# Designing an antibody Fv against a Rhodopila globiformis nucleotidyltransferase domain protein

The target is the polymerase beta nucleotidyltransferase domain-containing protein from Rhodopila globiformis.

Target sequence: MGSSAELLQRFRRDAERLYPVRLDRAILFGSRARGDAREDSDWDIALFIADFDRGRESRPLNFLCADYRLRGLKVSAIGLPTNRHGVDPGLLKHIDHDGVSL

Starting Fv, numbered sequentially along each chain: VH: QVQLLESGAVLARPGTSVKISCKASGFTITSYMMHWVKQRPGQGLEWIGGNDLKKGRTMYDPKFQGRVTITADTSTSTVFMELSSLRSEDTAVYYCAREDYKNFAYWGQGTLVTVSS VL: DIQMTQSPSSLSASVGDRVTITCKASQDRRYYFSWYQQKPEKAPKSLIYYADDLADGVPSRFSGSGSGTDYTLTISSLQPEDFATYYCLQPGLDTVTFGGGTKVEIK

In silico complex, binder last:
């Protein structure tokens, strides 16, 4: 319990360092945010990043997630533009409905 | 268009301080991580530190911790580096750079600091 | 104490040669290798970021590869304007480390 919370806090800080200046907020969503997660459920995180470029910037985020999975935190993070342009409305609905700020 | 214009060359005595500037145009300096890089004559590049003005966070390479101070003035779009207790090995060109995508995409022209023995 | 070993420190090559430069990090930082070109009395110029993505305006004869601790810059067919010093950079989450440089000279 404290180990997962500690790792999640570290993930948040590392994400800020990966996208310096540009990370606006990190939102936990999905089953972990709803409180109905299984022990092996992913930690679904939305990162709102100013001017996020999916083509150029997703790979380093994927590496960061893989690093945390090796440490025992099953992070599934997605980068999203802060202005929400081009984002699937269904995904935004889940984030807005269930989301908890980290 | 993005430009980084550094202040002019400096001749300094050992034990004194120098403060050099990097004036940014074509972007807002609070929107990007700004860095300083040292290069001694005939030597390689050494990172000094970086500044995240939006979050108020400054990072330094341990070799420079305690002797270097990186600051900024958003009203003039200028980043500064001050290096104190100057030694002969501080004779170098000092570059400012803007980080894009974890990459130093734009560089100033460099400022030569000469510390006379 | 993160160290970066860039090799070779210098090399001689002819126009048209394939040139390979390597960087080896002391720890697996897998994220962020970038490569820079520097000509005498000029600021460095970005070539490659995220290990293998070309910076804007960089000719396709430049390429990057690698993962883990081992990274490579390749120039497929050396041109006269490519004689310069090349640096790798590993921008970690907390610090930034440059390689020692590779001077590419005309043979």
């Amino acid at each position: 319990m404290g180990s997962s919370a500690e790792l999640l806090q570290r993930f948040r800080r590392d994400a800020e360092r990966l996208y310096p200046v540009r990370l606006d907020r990190a939102i936990l969503f999905g089953s972990r945010a709803r409180g109905d997660a299984r022990e092996d459920s992913d930690w679904d995180i939305a990162l709102f990043i100013a001017d996020f470029d999916r083509g150029r910037e997703s790979r380093p985020l994927n590496f960061l997630c893989a690093d945390y999975r090796l440490r025992g935190l099953k992070v599934s993070a997605i980068g999203l533009p802060t202005n929400r342009h081009g984002v699937d409305p269904g995904l935004l609905k889940h984030i807005d409905h269930d989301g908890v700020s980290l | 268009q993005v430009q980084l214009l550094e202040s002019g060359a400096v001749l300094a005595r050992p034990g004194t301080s120098v403060k050099i500037s990097c004036k940014a145009s074509g972007f807002t300096i609070t929107s990007y991580m700004m860095h300083w890089v040292k290069q001694r004559p005939g030597q390689g590049l050494e990172w000094i530190g970086g500044n995240d003005l939006k979050k108020g966070r400054t990072m330094y390479d341990p070799k420079f911790q305690g002797r270097v101070t990186i600051t900024a003035d958003t009203s003039t779009s200028t980043v500064f580096m001050e290096l104190s207790s100057l030694r002969s090995e501080d004779t170098a060109v000092y570059y400012c750079a803007r980080e894009d995508y974890k990459n130093f995409a734009y560089w100033g022209q460099g400022t030569l600091v000469t510390v006379s023995s | 104490d993160i160290q970066m070993t860039q090799s070779p420190s210098s090399l001689s090559a002819s126009v048209g040669d394939r040139v390979t430069i390597t960087c080896k990090a002391s720890q697996d930082r897998r994220y962020y290798f970038s490569w820079y070109q520097q000509k005498p009395e000029k600021a460095p110029k970005s070539l490659i970021y995220y290990a293998d993505d070309l910076a804007d305006g960089v000719p396709s004869r430049f390429s990057g590869s690698g993962s883990g601790t081992d990274y490579t810059l390749t120039i497929s067919s050396l041109q006269p304007e490519d004689f310069a010093t090349y640096y790798c950079l590993q921008p970690g989450l907390d610090t930034v480390t440059f390689g020692g440089g590779t001077k590419v000279e005309i043979k």

All structures and outcomes here are computed, not measured.

## Heavy-chain Y32I, light-chain D94Y

Heavy-chain Y to I at position 32, with light-chain D to Y at position 94, underperforms the starting design in silico. Y32 only grazes target V21, whereas D94 in CDR-L3 forms a salt bridge with target R17. Losing that bridge may be the cost, but the variant cannot be placed reliably on the target. The start remains the incumbent.

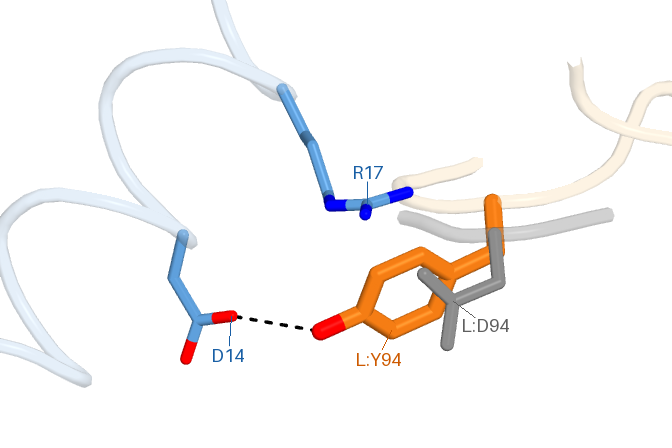
Light-chain D to Y at position 94 (old side chain gray, new orange) beside target D14 and R17 (blue). Only one of the repeated predictions is pictured each time, with dashes for its possible hydrogen bonds; the text counts only contacts that most of the models share.

## Heavy-chain D52Y, light-chain D94W

Pairing heavy-chain D to Y at position 52 with light-chain D to W at position 94 also underperforms in silico. The incumbent's D52 hydrogen-bonds to the backbone of target V21, while D94 pairs with target R17. Bulky aromatics may suit neither job, though there is no trustworthy pose to check.

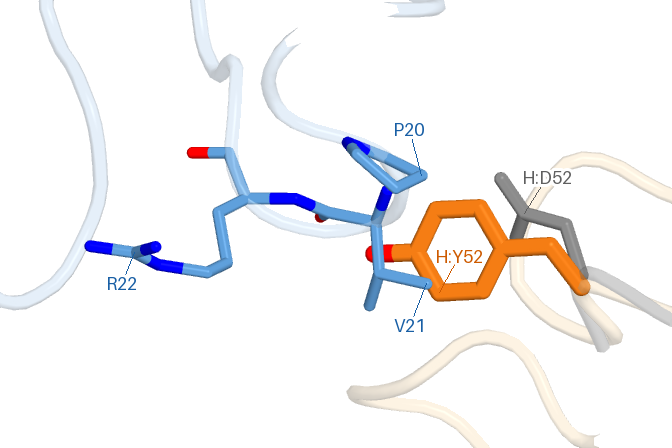
Heavy-chain D to Y at position 52, overlaid on the incumbent's pose, with target P20, V21 and R22.

## Light-chain L93M and D94V

This variant carries light-chain L to M at position 93 and D to V at position 94, and underperforms in silico. Originally, L93 rests against target D14, R17 and L18; the new contacts are uncertain. Every variant so far removes D94, which suggests its charge matters, but none changes it alone.

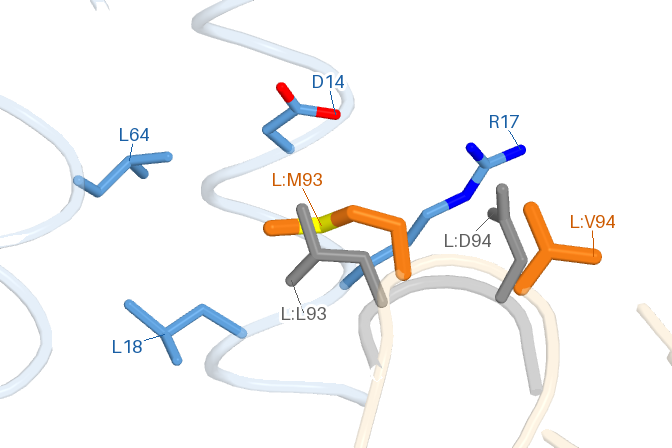
Light-chain L to M at position 93 and D to V at position 94, near target D14, R17 and L18.

## Heavy-chain N103R, light-chain D52E

Heavy-chain N to R at position 103 plus light-chain D to E at position 52 outperforms the start in silico and becomes the incumbent. Glutamate, one methylene longer, keeps the salt bridge with target R59 and adds packing against it. Heavy-chain Y101 also gains a hydrogen bond to target D53. N103 has no stable contact, while R103 sits near the like charge of target R56, so the glutamate looks the likelier contributor, though the two are not separated.

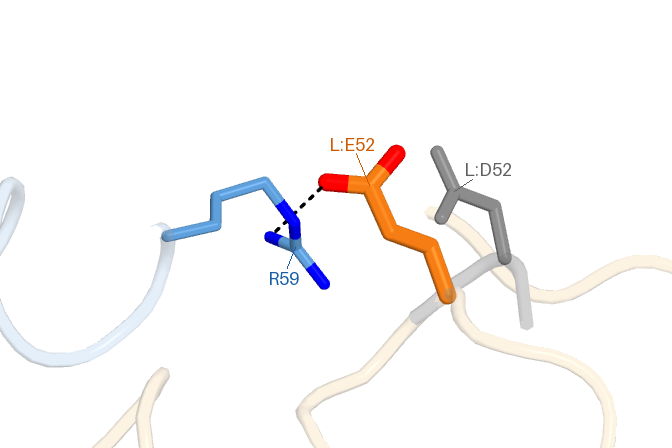
Light-chain D to E at position 52 beside target R59.

## Heavy-chain K102A, light-chain Y31I

With heavy-chain K to A at position 102 and light-chain Y to I at position 31, the design outperforms the incumbent in silico, and both carry forward. Alanine gives up lysine's hydrogen bond to the target R17 backbone and its contact with L18. Isoleucine keeps tyrosine's contacts with target P60, F63 and L64 and adds L18, plausibly suiting this hydrophobic patch. Salt bridges also appear from heavy-chain E99 to target R17 and from light-chain R29 to target D14.

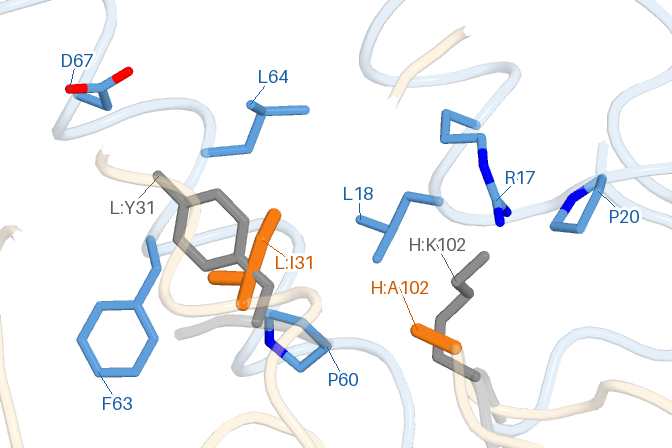
Light-chain Y to I at position 31 and heavy-chain K to A at position 102, with target R17, L18, F63 and L64.

## Light-chain Y50I

Light-chain Y to I at position 50 underperforms by a wide margin in silico. Isoleucine still touches target P60 and adds F63, but the hydrogen bond from this position's backbone to target R59 disappears. Since either residue could supply that backbone, the ring may help position CDR-L2 against the target helix.

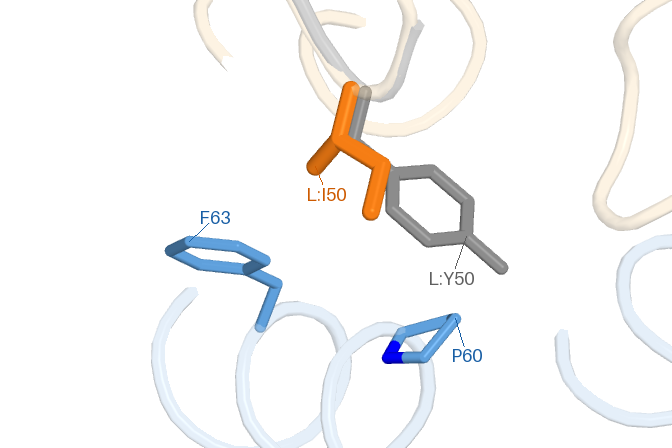
Light-chain Y to I at position 50, with the incumbent overlaid on the new pose, near target P60 and F63.

## Light-chain Y32L and Y49Q

Light-chain Y to L at position 32 and Y to Q at position 49 together outperform the incumbent in silico and are kept. L32 retains contact with target R17 but, in this model, loses L18 and a hydrogen bond to the D14 backbone. Framework position 49 goes from brushing target R56 to no stable contact. Heavy-chain Y101 moves from target R56 to Y19, E57 and P60, but it does so in the previous variant too, so the contacts do not explain the gain.

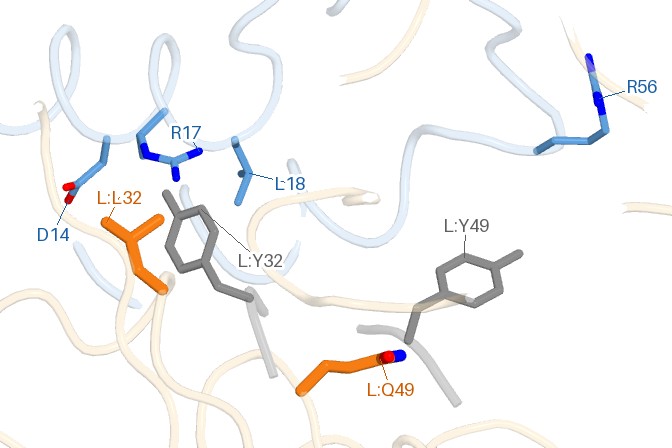
Light-chain Y to L at position 32 and Y to Q at position 49, with target D14, R17, L18 and R56.

## Heavy-chain D52N

A single substitution, heavy-chain D to N at position 52, outperforms in silico and gives the new incumbent. This CDR-H2 residue stays against target V21 and gains a hydrogen bond to the P20 backbone. An amide can donate to a backbone carbonyl, which a carboxylate cannot, and that probably accounts for the improvement.

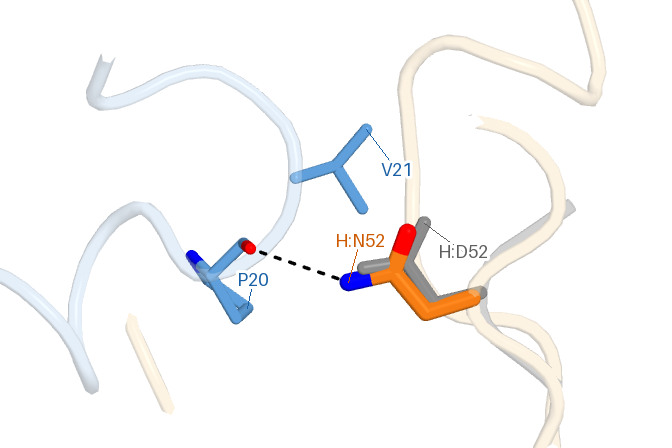
Heavy-chain D to N at position 52 beside target P20 and V21.

## Light-chain D28Y and P91E

Combining light-chain D to Y at position 28 with P to E at position 91 underperforms heavily in silico. D28 forms salt bridges with target R10 and R71, and its backbone hydrogen-bonds to R10; tyrosine merely skims D67 and R71. E91 keeps proline's contact with target R17 and adds a salt bridge, which apparently cannot offset losing the aspartate, proline's rigidity, or both.

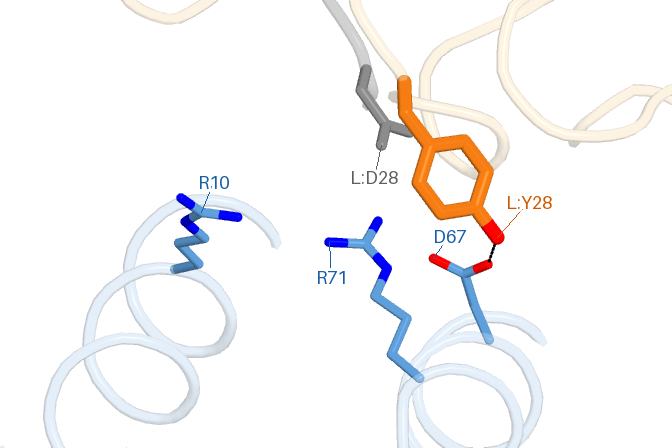
Light-chain D to Y at position 28 near target R10, D67 and R71.

## Heavy-chain Y101E, light-chain I31E

Heavy-chain Y to E at position 101, with light-chain I to E at position 31, greatly underperforms in silico. E101 pairs with target R22 but replaces a hydrogen bond to E57 with a like-charge approach. E31 pairs with target R71 but loses L18 and F63 and lies near D14 and D67. Repulsion and lost hydrophobic packing probably outweigh both new salt bridges.

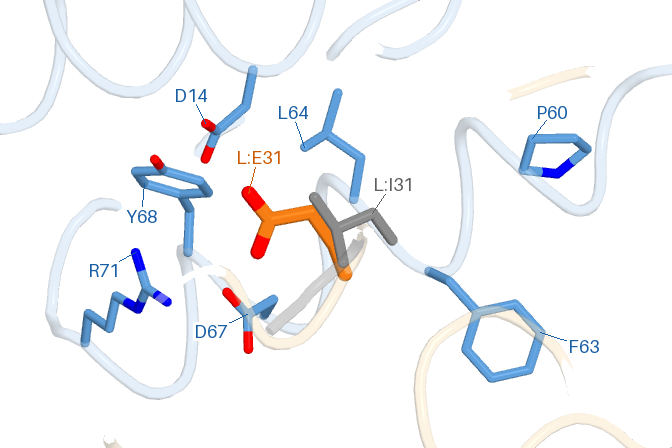
Light-chain I to E at position 31 among target D14, F63, L64, D67 and R71.

## Heavy-chain A102L, light-chain P91L

Heavy-chain A to L at position 102 accompanies light-chain P to L at position 91, and the variant underperforms severely in silico. L102 packs against target R17 and L18, which alanine hardly reaches, while L91 has less contact with R17 than proline. Heavy-chain M33 and N52 lose their hold on target P20 and V21, so the added bulk may push the heavy chain off that loop.

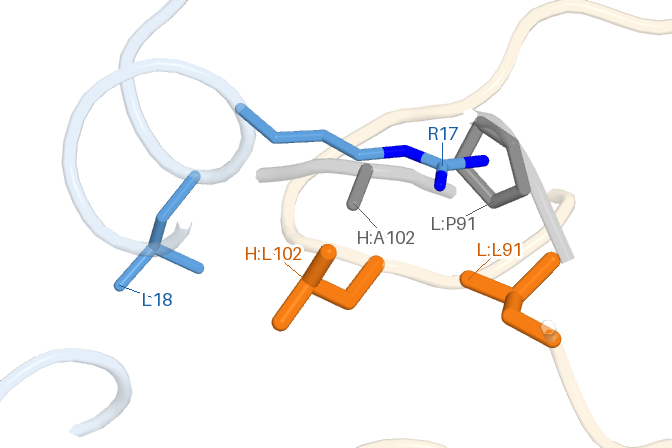
Heavy-chain A to L at position 102 and light-chain P to L at position 91, beside target R17 and L18.

## Light-chain R29W and D53Y

Light-chain R to W at position 29 plus D to Y at position 53 underperforms by a large margin in silico. Tryptophan forfeits arginine's salt bridge with target D14 and its hydrogen bond to the R13 backbone. Tyrosine preserves packing against target R59 and F63 but exchanges the R59 salt bridge for a hydrogen bond. Lost charge pairing is the likely cause.

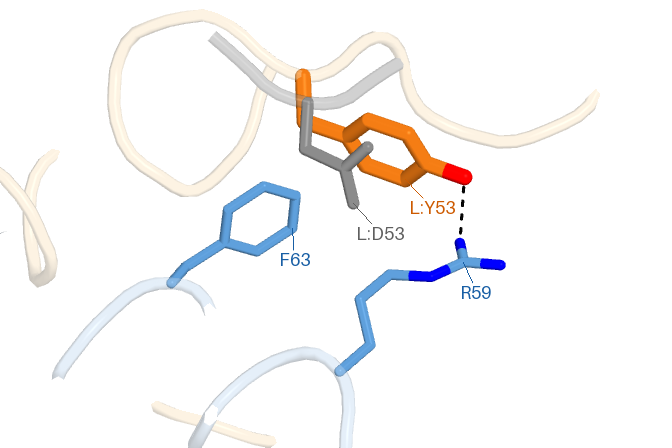
Light-chain D to Y at position 53 beside target R59 and F63.

## Heavy-chain N52D and E99R

Heavy-chain N to D at position 52 and E to R at position 99 together underperform sharply in silico. The reversion removes the hydrogen bond to target P20. R99 reaches target P20 and the R17 backbone but cannot keep the R17 salt bridge. Light-chain R29 also loses its bonds to target R13 and D14, suggesting that the disruption spreads.

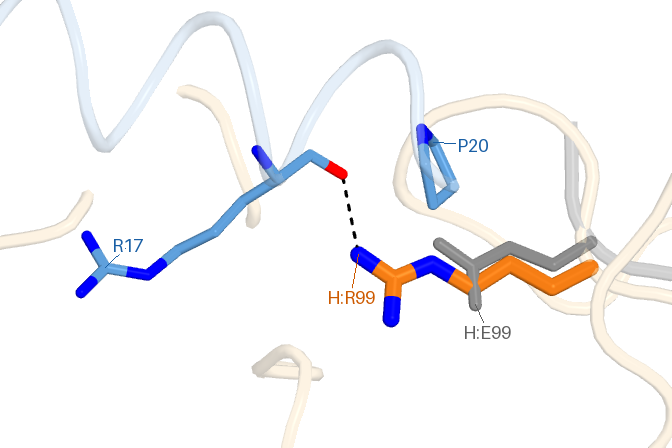
Heavy-chain E to R at position 99 near target R17 and P20.

## Heavy-chain Y32H and N52D

The variant with heavy-chain Y to H at position 32 and N to D at position 52 underperforms in silico. Either ring at 32 only brushes target V21 and R22. Aspartate loses the hydrogen bond to target P20 and most contact with V21, consistent with the earlier preference for asparagine.

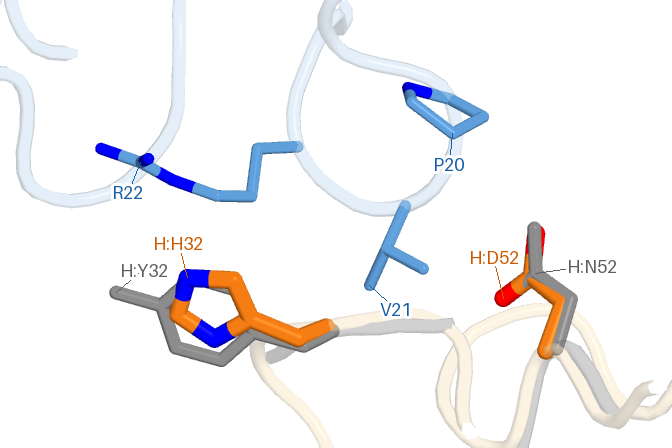
Heavy-chain Y to H at position 32 and N to D at position 52, with target P20, V21 and R22.

## Heavy-chain Y101F, light-chain R30Y

Heavy-chain Y to F at position 101, paired with light-chain R to Y at position 30, underperforms in silico. Phenylalanine still lies against target Y19, E57 and P60 but has no hydroxyl to bond with E57. Y30 packs against target D67, which arginine scarcely touches. The missing hydroxyl is a plausible cause, though heavy-chain N52 also loses contact with target V21.

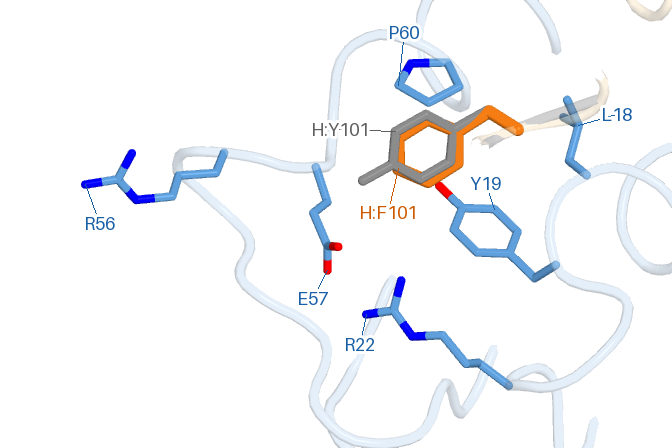
Heavy-chain Y to F at position 101 among target Y19, E57 and P60.

## Heavy-chain Y101F, light-chain R29N

Here heavy-chain Y to F at position 101 comes with light-chain R to N at position 29, and the pair underperforms in silico. The hydrogen bond to target E57 vanishes again, and the shorter, neutral N29 loses arginine's bonds to target R13 and D14. Both phenylalanine variants point to a useful hydroxyl, but neither isolates it.

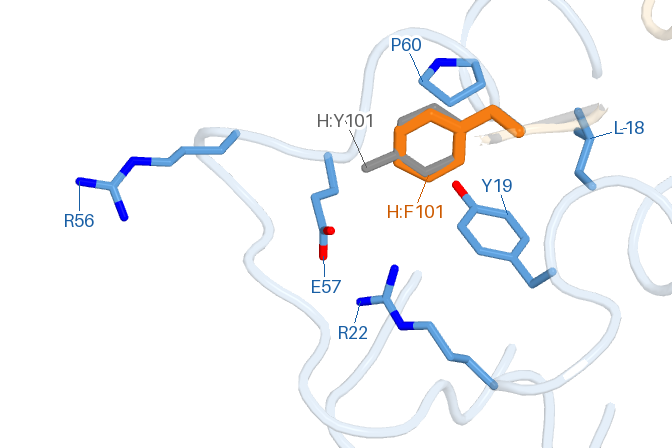
Heavy-chain Y to F at position 101 in this variant, with target Y19, E57 and P60.

## Light-chain R30F and D53W

Light-chain R to F at position 30 with D to W at position 53 strongly underperforms in silico. Tryptophan covers target R59 and F63 without aspartate's salt bridge. Position 30 shifts from the edge of target D67 and R71 onto D14, while light-chain I31 loses target D14 and L18, so the new ring may displace its neighbor.

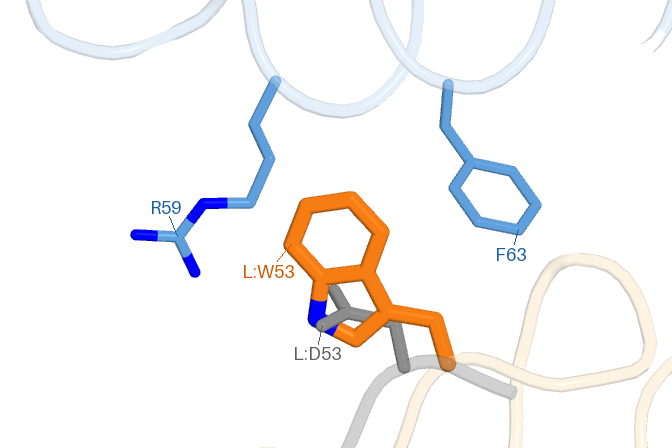
Light-chain D to W at position 53 beside target R59 and F63.

## What the target wants from a binder

The best design is the incumbent established by heavy-chain D to N at position 52, and it far outperforms the start in silico. It also carries heavy-chain A102 and R103 and light-chain I31, L32, Q49 and E52. Its interface is predicted with confidence.

Final sequence: VH: QVQLLESGAVLARPGTSVKISCKASGFTITSYMMHWVKQRPGQGLEWIGGNNLKKGRTMYDPKFQGRVTITADTSTSTVFMELSSLRSEDTAVYYCAREDYARFAYWGQGTLVTVSS VL: DIQMTQSPSSLSASVGDRVTITCKASQDRRILFSWYQQKPEKAPKSLIQYAEDLADGVPSRFSGSGSGTDYTLTISSLQPEDFATYYCLQPGLDTVTFGGGTKVEIK

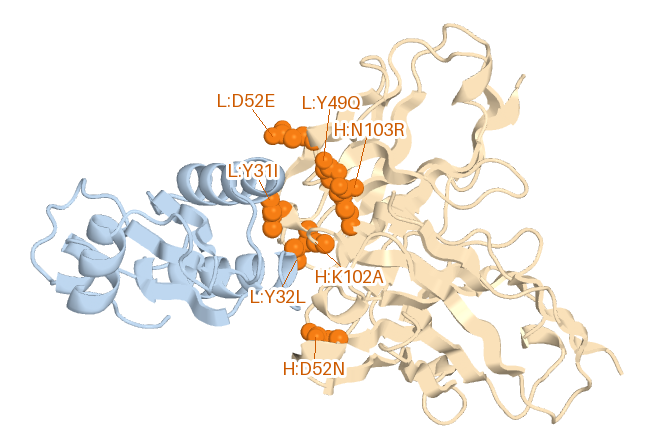
The final complex, with the target pale blue, the binder pale orange and substituted side chains as orange spheres.

On the heavy chain, the predictions favor a small hydrogen-bond donor at 52 for the target's P20–V21 loop, an acid at 99 for target R17, tyrosine at 101 for target Y19, E57 and P60, and a small residue at 102.

On the light chain, they favor aliphatic residues at 31 and 32 around target L18, and tyrosine at 50 over target P60 and F63. Matching charges surround this patch: D28 for target R10 and R71, R29 for target D14, and D53 for target R59. Keeping light-chain D94 and P91 also looks prudent.

The predictions disfavor replacing these charged residues with aromatics, placing acids beside the target's own, and adding bulk near target R17, even when a new contact appears. Only heavy-chain 52 and light-chain 50 are tested alone, so the other preferences are inferred from paired substitutions.